Biochemist: The target is a putative gamma-glutamylcyclotransferase from flowering plants: MAMAAAAGGNQVHNVFVYGSLLADDVVRALLSRIPQSSPAILNGYHRFSIKGRVYPAILPVENKKVSGKVLHGITDPELYILDEYEDVEYERVTVDVSLMDNSNKTQALAYVWSDKNDPNLYGEWDFEEWKRTQMEDFAKMSAEFRQDLEQPESKTRIATYESFYQQDGGRPLMP

The starting design is a 71-residue helical minibinder: SAPFEELREAAIKMMSRIGLGEVGKKEFLEFLEWMLLTYYYGKMMGDYELARKTDRLMSKVFDLYPYVQSQ

Here is the predicted structure of the unmutated complex.
């Protein structure tokens, strides 16, 4: 038997978010709704800036914590969207988070940086600075991502990459 | 799959090096060739998940093209 996501049913997930997904405009662009959320702390992790990117990464670091929120009631189709959104650079893991509203612990899925030894990770990522300078463009990019994801594998996009490769002196590709 | 995982790990390092200004156009094109060949391998073998994931990977890598050095 399947239950609707709004009913908090047997096939929904909690997802801890700490970067661009803190912004409702980004989440709406990806999921076409704003899930209910709860402010939360992930202990034992640190939220890094990444050289050359505007978005953050987390990795385990003793005696550190990450402020974020839990998105509740994420359905399997929505989790697929988030997996595709994060797939390249992050791994999805199960973590325990502390809800700030009531100090209860809950399990959630989180997207953790996949390269444990990445030398480009540094400092501490600043959400308010990102929100002020990057959020609008990031929400637009996220909407474009969602539109592209809903299409079948795009031969036009591949043809564009091939044209780019060949225009810049690349060799013809062989089957 | 194993071919995608190898490519993905290399892509993460490539994207990091692009952000550090360490990647020129020739090197970028060589990496693009690898991604395109992996995509076509997936199509040829009927591994549509490999082809789809590689397409997504190429999109992420291309988002960083403005940081590729012209020399």
């Amino acid at each position: 038997m399947a239950m609707a996501a709004a009913a908090g049913g047997n096939q929904v997930h909690n997802v801890f978010v700490y970067g661009s997904l803190l912004a409702d405009d980004v989440v709406r662009a990806l999921l076409s709704r704003i899930p209910q959320s709860s402010p939360a702390i992930l202990n034992g992790y640190h939220r890094f800036s990444i050289k050359g990117r505007v978005y953050p990464a987390i990795l385990p670091v003793e005696n550190k914590k990450v402020s974020g929120k839990v998105l509740h009631g994420i359905t399997d189709p929505e989790l697929y969207i988030l997996d595709e959104y994060e797939d390249v650079e992050y791994e999805r893991v199960t973590v325990d988070v502390s809800l700030m509203d009531n100090s209860n612990k809950t399990q959630a899925l989180a997207y953790v940086w996949s390269d444990k030894n990445d030398p480009n990770l540094y400092g501490e990522w600043d959400f308010e600075e990102w929100k002020r300078t990057q959020m609008e463009d990031f929400a637009k990019m996220s909407a474009e991502f969602r539109q592209d994801l809903e299409q079948p594998e795009s031969k036009t996009r591949i043809a564009t990459y091939e044209s780019f490769y060949q225009q810049d002196g690349g060799r013809p590709l062989m089957p | 799959s194993a071919p995608f995982e190898e490519l993905r790990e290399a892509a993460i390092k490539m994207m990091s090096r692009i952000g550090l200004g360490e990647v020129g156009k020739k090197e970028f094109l060589e990496f693009l060739e690898w991604m395109l060949l992996t995509y076509y391998y997936g199509k040829m073998m009927g591994d549509y998940e490999l082809a789809r994931k590689t397409d997504r990977l190429m999109s992420k890598v291309f988002d960083l093209y403005p940081y590729v050095q012209s020399q």

What is the site like?

Structural biologist: On the target, a helix carries R157 and the aromatics Y161, F164 and Y165, followed by a loop with Q167 and D168. The site also includes a largely acidic stretch from E84 to E91, and loops around R53 and D118. All structures and effects on binding here are computed by a model, not measured.

Biochemist: What do the binder swaps R8I and L36Q do?

Structural biologist: They sit in helices 1 and 2. The starting design has no reliable placement on the target, so neither old residue has assignable contacts. The mutant ranks lower. It is also unplaced, leaving the loss unexplained.

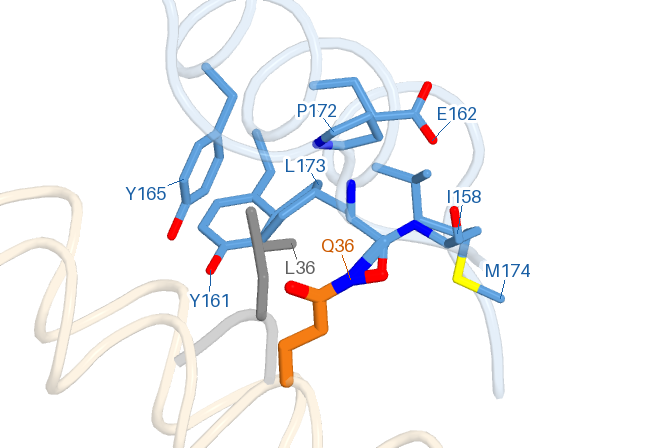
Binder swap L36Q near target Y161, E162, Y165 and L173, with the old side chain gray, the new one orange and target residues blue. The close-ups each come from a single predicted structure, whose polar contacts are dashed; a bond that most other predictions lack is treated as absent in the text.

Biochemist: And M58I, in helix 3?

Structural biologist: The methionine's partners are likewise unknown. The swap is predicted to be neutral, and the placement stays uncertain. The starting design remains the parent, the one that receives the next swaps.

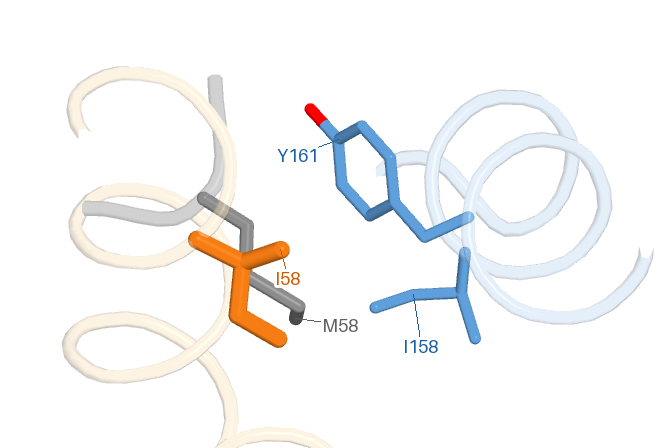
Binder swap M58I with target I158 and Y161.

Biochemist: What about L32Y, in helix 2?

Structural biologist: L32 has no dependable contacts either. This mutant underperforms in silico and is dropped, with no trustworthy complex to say why.

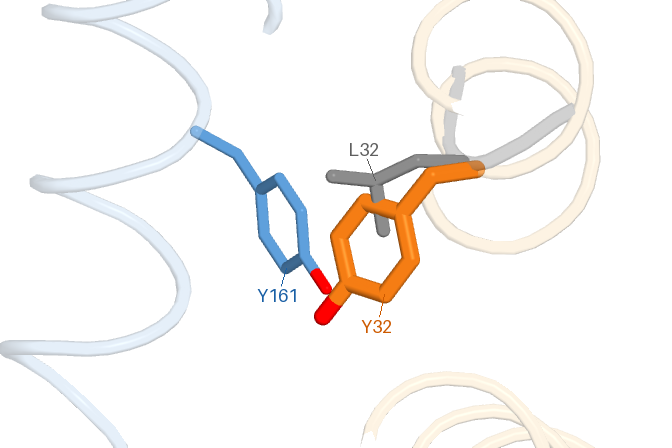
Binder swap L32Y with target Y161, the old binder overlaid on the new pose.

Biochemist: How does K25R fare?

Structural biologist: K25 is in helix 2, again without defined partners. Predicted affinity increases, and this becomes the parent. The binder now settles into a definite position, with R25 lying against target F164 and forming a salt bridge to D168. Both side chains are positive, so the advantage probably comes from arginine's flat guanidinium group, which suits an aromatic ring and a carboxylate together.

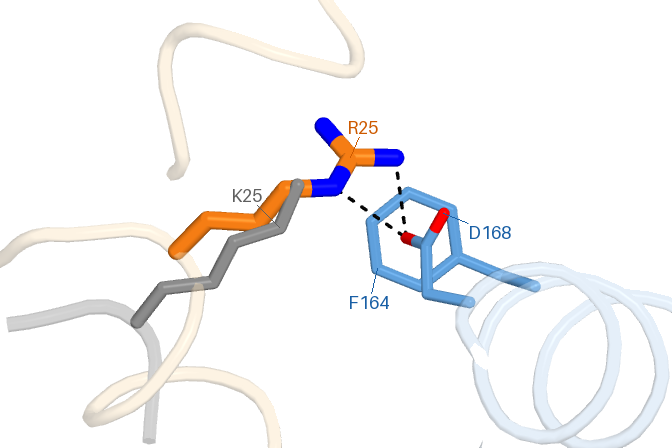
Binder swap K25R with target F164 and D168.

Biochemist: What happens with F28L, L29F and M58L together?

Structural biologist: In helix 2, F28 touches target F164, and L29 touches F164, Y165 and D168. Binder M58 rests on target Y161. The result is a large predicted loss, so the parent stays. The model can no longer place the binder. All three positions remain hydrophobic, which suggests that shape matters against these aromatics, though no single swap can be blamed.

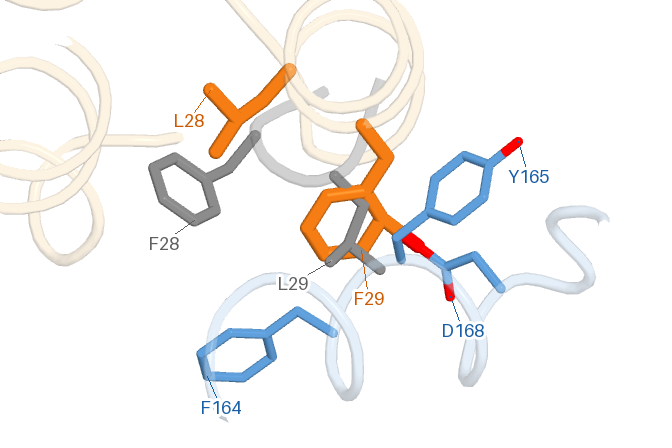
Binder swaps L29F and F28L with target F164, Y165 and D168.

Biochemist: And L29K with D55Y and S59N?

Structural biologist: L29 has those same contacts. In helix 3, D55 pairs with target R157 and touches I158, while S59 has a backbone hydrogen bond with target Y161. The mutant outperforms the parent in silico and replaces it.

K29 still lies along target F164 and Y165, and hydrogen-bonds to the backbone of Y165 and Q167. Y55 spreads over target E153, R157 and I158 and bonds to the S154 backbone. N59 hydrogen-bonds to target R157 and Y161. Binder D63 takes over the salt bridge to R157, while helix 1 loses some contacts. The added hydrogen bonds and broader packing plausibly help, but the credit belongs to the set.

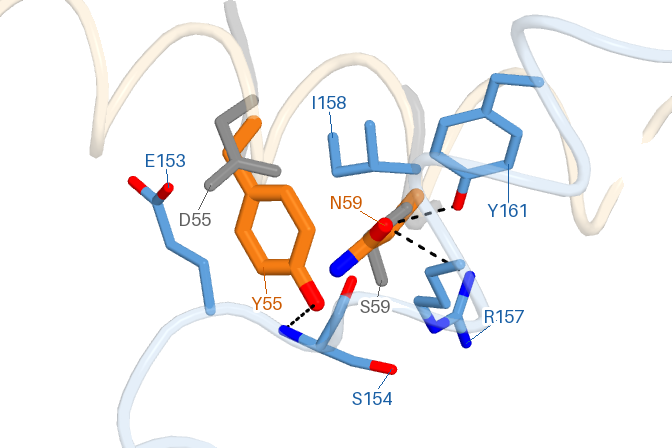
Binder swaps D55Y and S59N with target E153, S154, R157, I158 and Y161.

Biochemist: What about M15K, W34R and M58I?

Structural biologist: M15, in helix 1, rests against target E89. W34, in helix 2, has no consistent partner, and M58 touches target Y161. The combination ranks lower and is discarded. K15 only grazes target R53 and E89, R34 finds no steady partner, and I58 keeps the Y161 contact. Packing elsewhere against target V88, R53 and F164 disappears. Weaker packing at position 15 may contribute, but this mutant cannot separate the swaps.

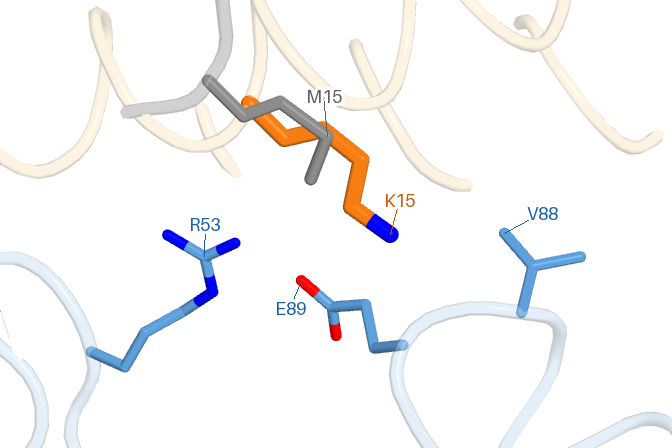
Binder swap M15K with target R53, V88 and E89.

Biochemist: And M15K alone?

Structural biologist: It replaces only that methionine against target E89, and predicted affinity decreases sharply. No reliable complex remains. Lysine might seem a natural partner for glutamate, but the spot may need uncharged packing, and target R53 could repel it. The contacts don't explain why the triple mutant suffers less.

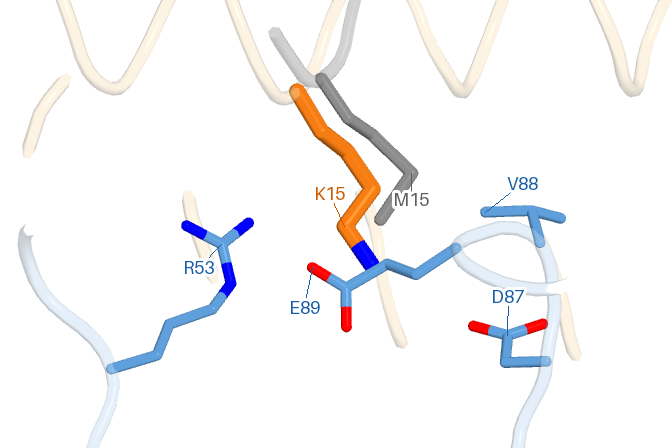
Binder swap M15K with target R53, D87, V88 and E89.

Biochemist: How about G19Q, Y55D and M58W?

Structural biologist: G19, in helix 1, makes no lasting contact. Y55 covers target E153, R157 and I158, and M58 meets target Y161. The set is predicted to be strongly deleterious, and the parent stands. The binder's position becomes uncertain. Losing the tyrosine's packing or crowding Y161 with tryptophan could be responsible, and G19Q cannot be excluded.

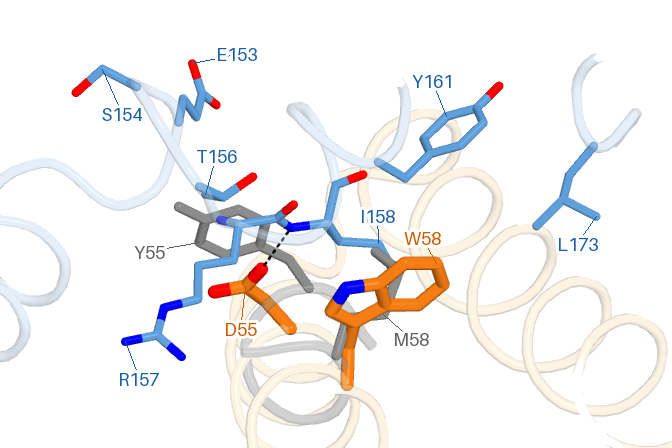
Binder swaps Y55D and M58W with target residues including E153, R157, I158 and Y161.

Biochemist: What if M15K is paired with S16R?

Structural biologist: M15 touches target E89, and its neighbor S16 just brushes target D118 and N120. This mutant ranks far lower. It has no dependable placement, as with M15K alone, so the arginine evidently offers no rescue.

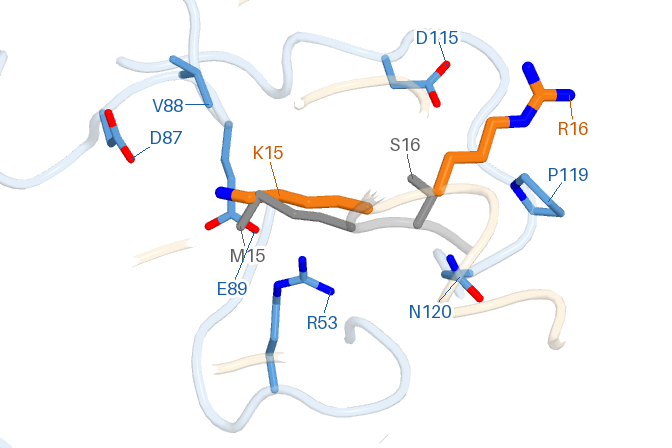
Binder swaps S16R and M15K with target residues including R53, E89, D115 and N120.

Biochemist: What do L37K and R56N do?

Structural biologist: L37, in helix 2, contacts target L173, and R56, in helix 3, contacts target L149. The pair brings a large predicted gain and is carried forward. K37 only skims target P172 and L173, while N56 hydrogen-bonds to target E84. Binder R52 leaves E84 to form a salt bridge with target D148 and hydrogen bonds to the backbone of D148 and Q151. The shorter asparagine may let R52 find better partners, although neither swap is tested alone.

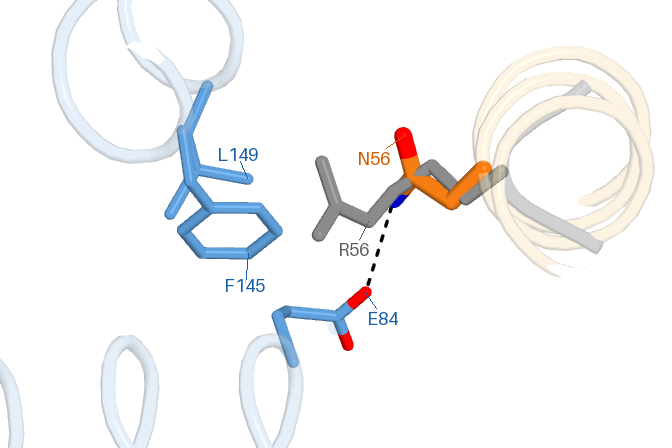
Binder swap R56N with target E84, F145 and L149.

Biochemist: And S16R by itself, on this parent?

Structural biologist: Here S16 hydrogen-bonds to target D118 and has a backbone bond with N120. The mutant underperforms badly in silico. R16 keeps the backbone bond, touches target P119 and forms a salt bridge to D115, but the D118 bond is gone, and binder K60 loses its packing against target D87. A small polar residue seems to fit this loop better than a long one, even with a new salt bridge.

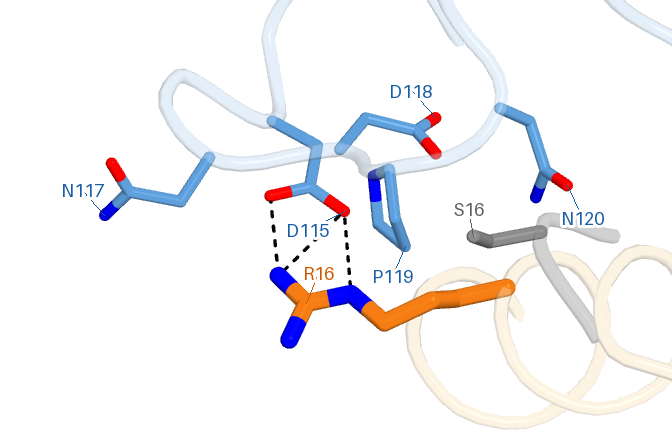
Binder swap S16R with target D115, N117, D118, P119 and N120.

Biochemist: What about R25E with L57K?

Structural biologist: R25 bonds to target Q167 and pairs with D168, while L57, in helix 3, leans on target V88. Predicted affinity decreases steeply, and neither swap is kept. E25 puts a negative charge beside target D168. K57 retains target V88 and gains a salt bridge to D87, but binder R8 loses its own bridge there, and contacts with target Y165 are lost too. Repulsion at position 25 is a likely contributor, though it is not isolated.

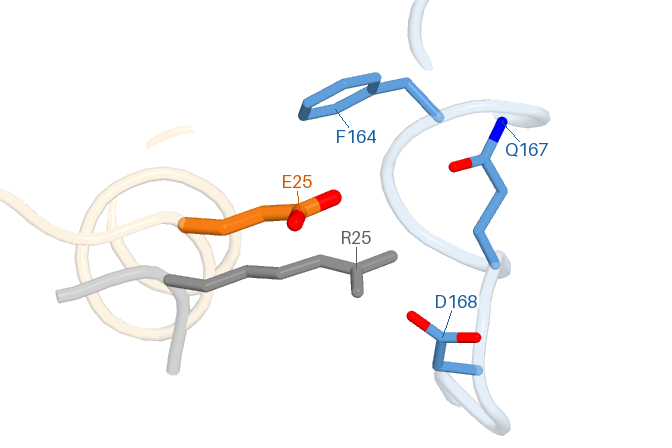
Binder swap R25E with target F164, Q167 and D168.

Biochemist: How does M15K behave on the current parent?

Structural biologist: M15 still lies against target E89, and the swap again gives a large predicted loss. The binder has no settled position, so the apparent need for methionine's packing persists in this background.

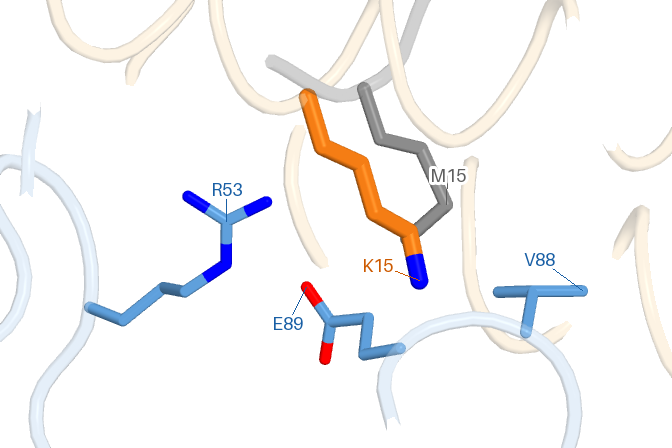
Binder swap M15K beside target R53, V88 and E89.

Biochemist: And P66M?

Structural biologist: P66, late in helix 3, has no regular contact with the target. The swap is predicted to be beneficial, giving a new parent. M66 makes only glancing contact with target F164. Binder S16 gains a hydrogen bond to target N120 and binder R52 gains packing with L149, while binder N59 loses its bond to R157. Removing proline may relax the helix, since the direct contact explains little.

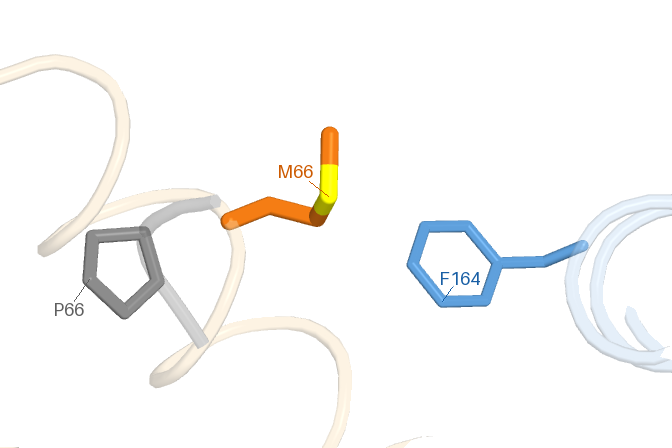
Binder swap P66M with target F164.

Biochemist: What happens with R25F and Y67Q?

Structural biologist: R25 engages target F164, Q167 and D168, while Y67, in helix 3, lightly touches target G52 and V54. The mutant ranks far below the parent. F25 rests against target F164 and Q167 but makes neither the hydrogen bond nor the salt bridge, and Q67 just reaches target V54. Contacts with target S114, D115 and Y165 also drop away. Packing alone probably cannot replace arginine's polar bonds, though Y67Q may share the blame.

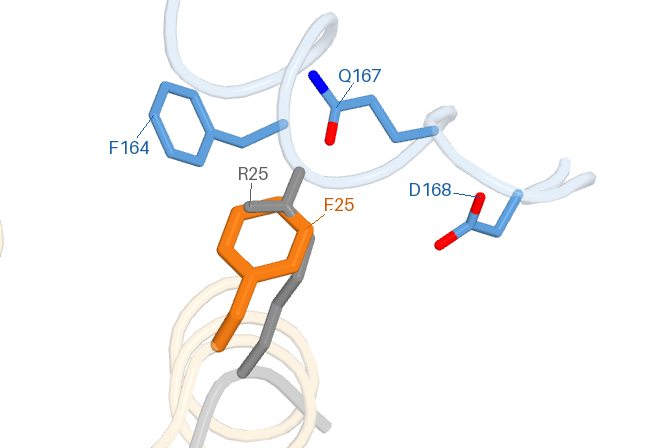
Binder swap R25F with target F164, Q167 and D168.

Biochemist: Which design comes out best overall?

Structural biologist: The one carrying K25R, L29K, L37K, D55Y, R56N, S59N and P66M. It ranks far higher than the start and has a confidently predicted interface: SAPFEELREAAIKMMSRIGLGEVGRKEFKEFLEWMLKTYYYGKMMGDYELARKTYNLMNKVFDLYMYVQSQ

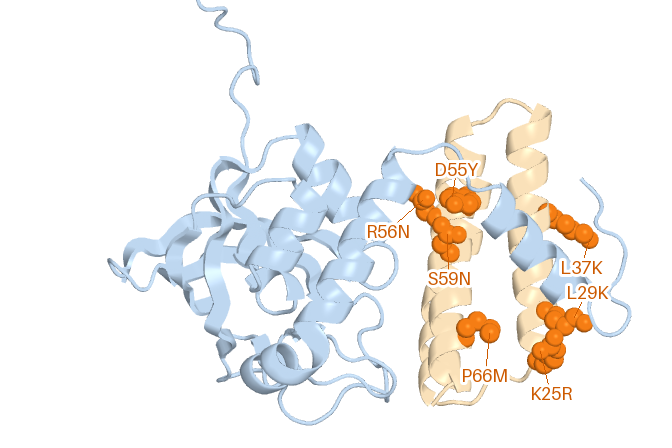
The final complex, with the target pale blue, the binder pale orange and side chains that differ from the start as orange spheres.

Biochemist: So what does this target want from a binder?

Structural biologist: The predictions favor hydrophobic side chains at binder F28, L32, L36, M58 and F62, covering target Y161, F164 and Y165. Beside that patch, they favor arginine at 25 reaching target D168, the best-supported individual contact. Methionine is preferred to lysine at 15 and to proline at 66, and serine to arginine at 16.

With support only from grouped swaps, they also favor lysine at 29 along target Y165, tyrosine at 55 across target R157 and I158, and asparagines at 56 and 59 bonding to target E84 and Y161. Complementary charges complete the modelled interface: binder R8, K13, K43, R52 and K53 meet target D87, D115, E153, D148 and E84, respectively, while binder E33 and D63 meet target R171 and R157.

The predictions disfavor the combinations that put an acid or an aromatic at 25 or reshape several central hydrophobic residues at once. They also argue against adding positive charge at 15 or 16 merely because a target carboxylate is nearby.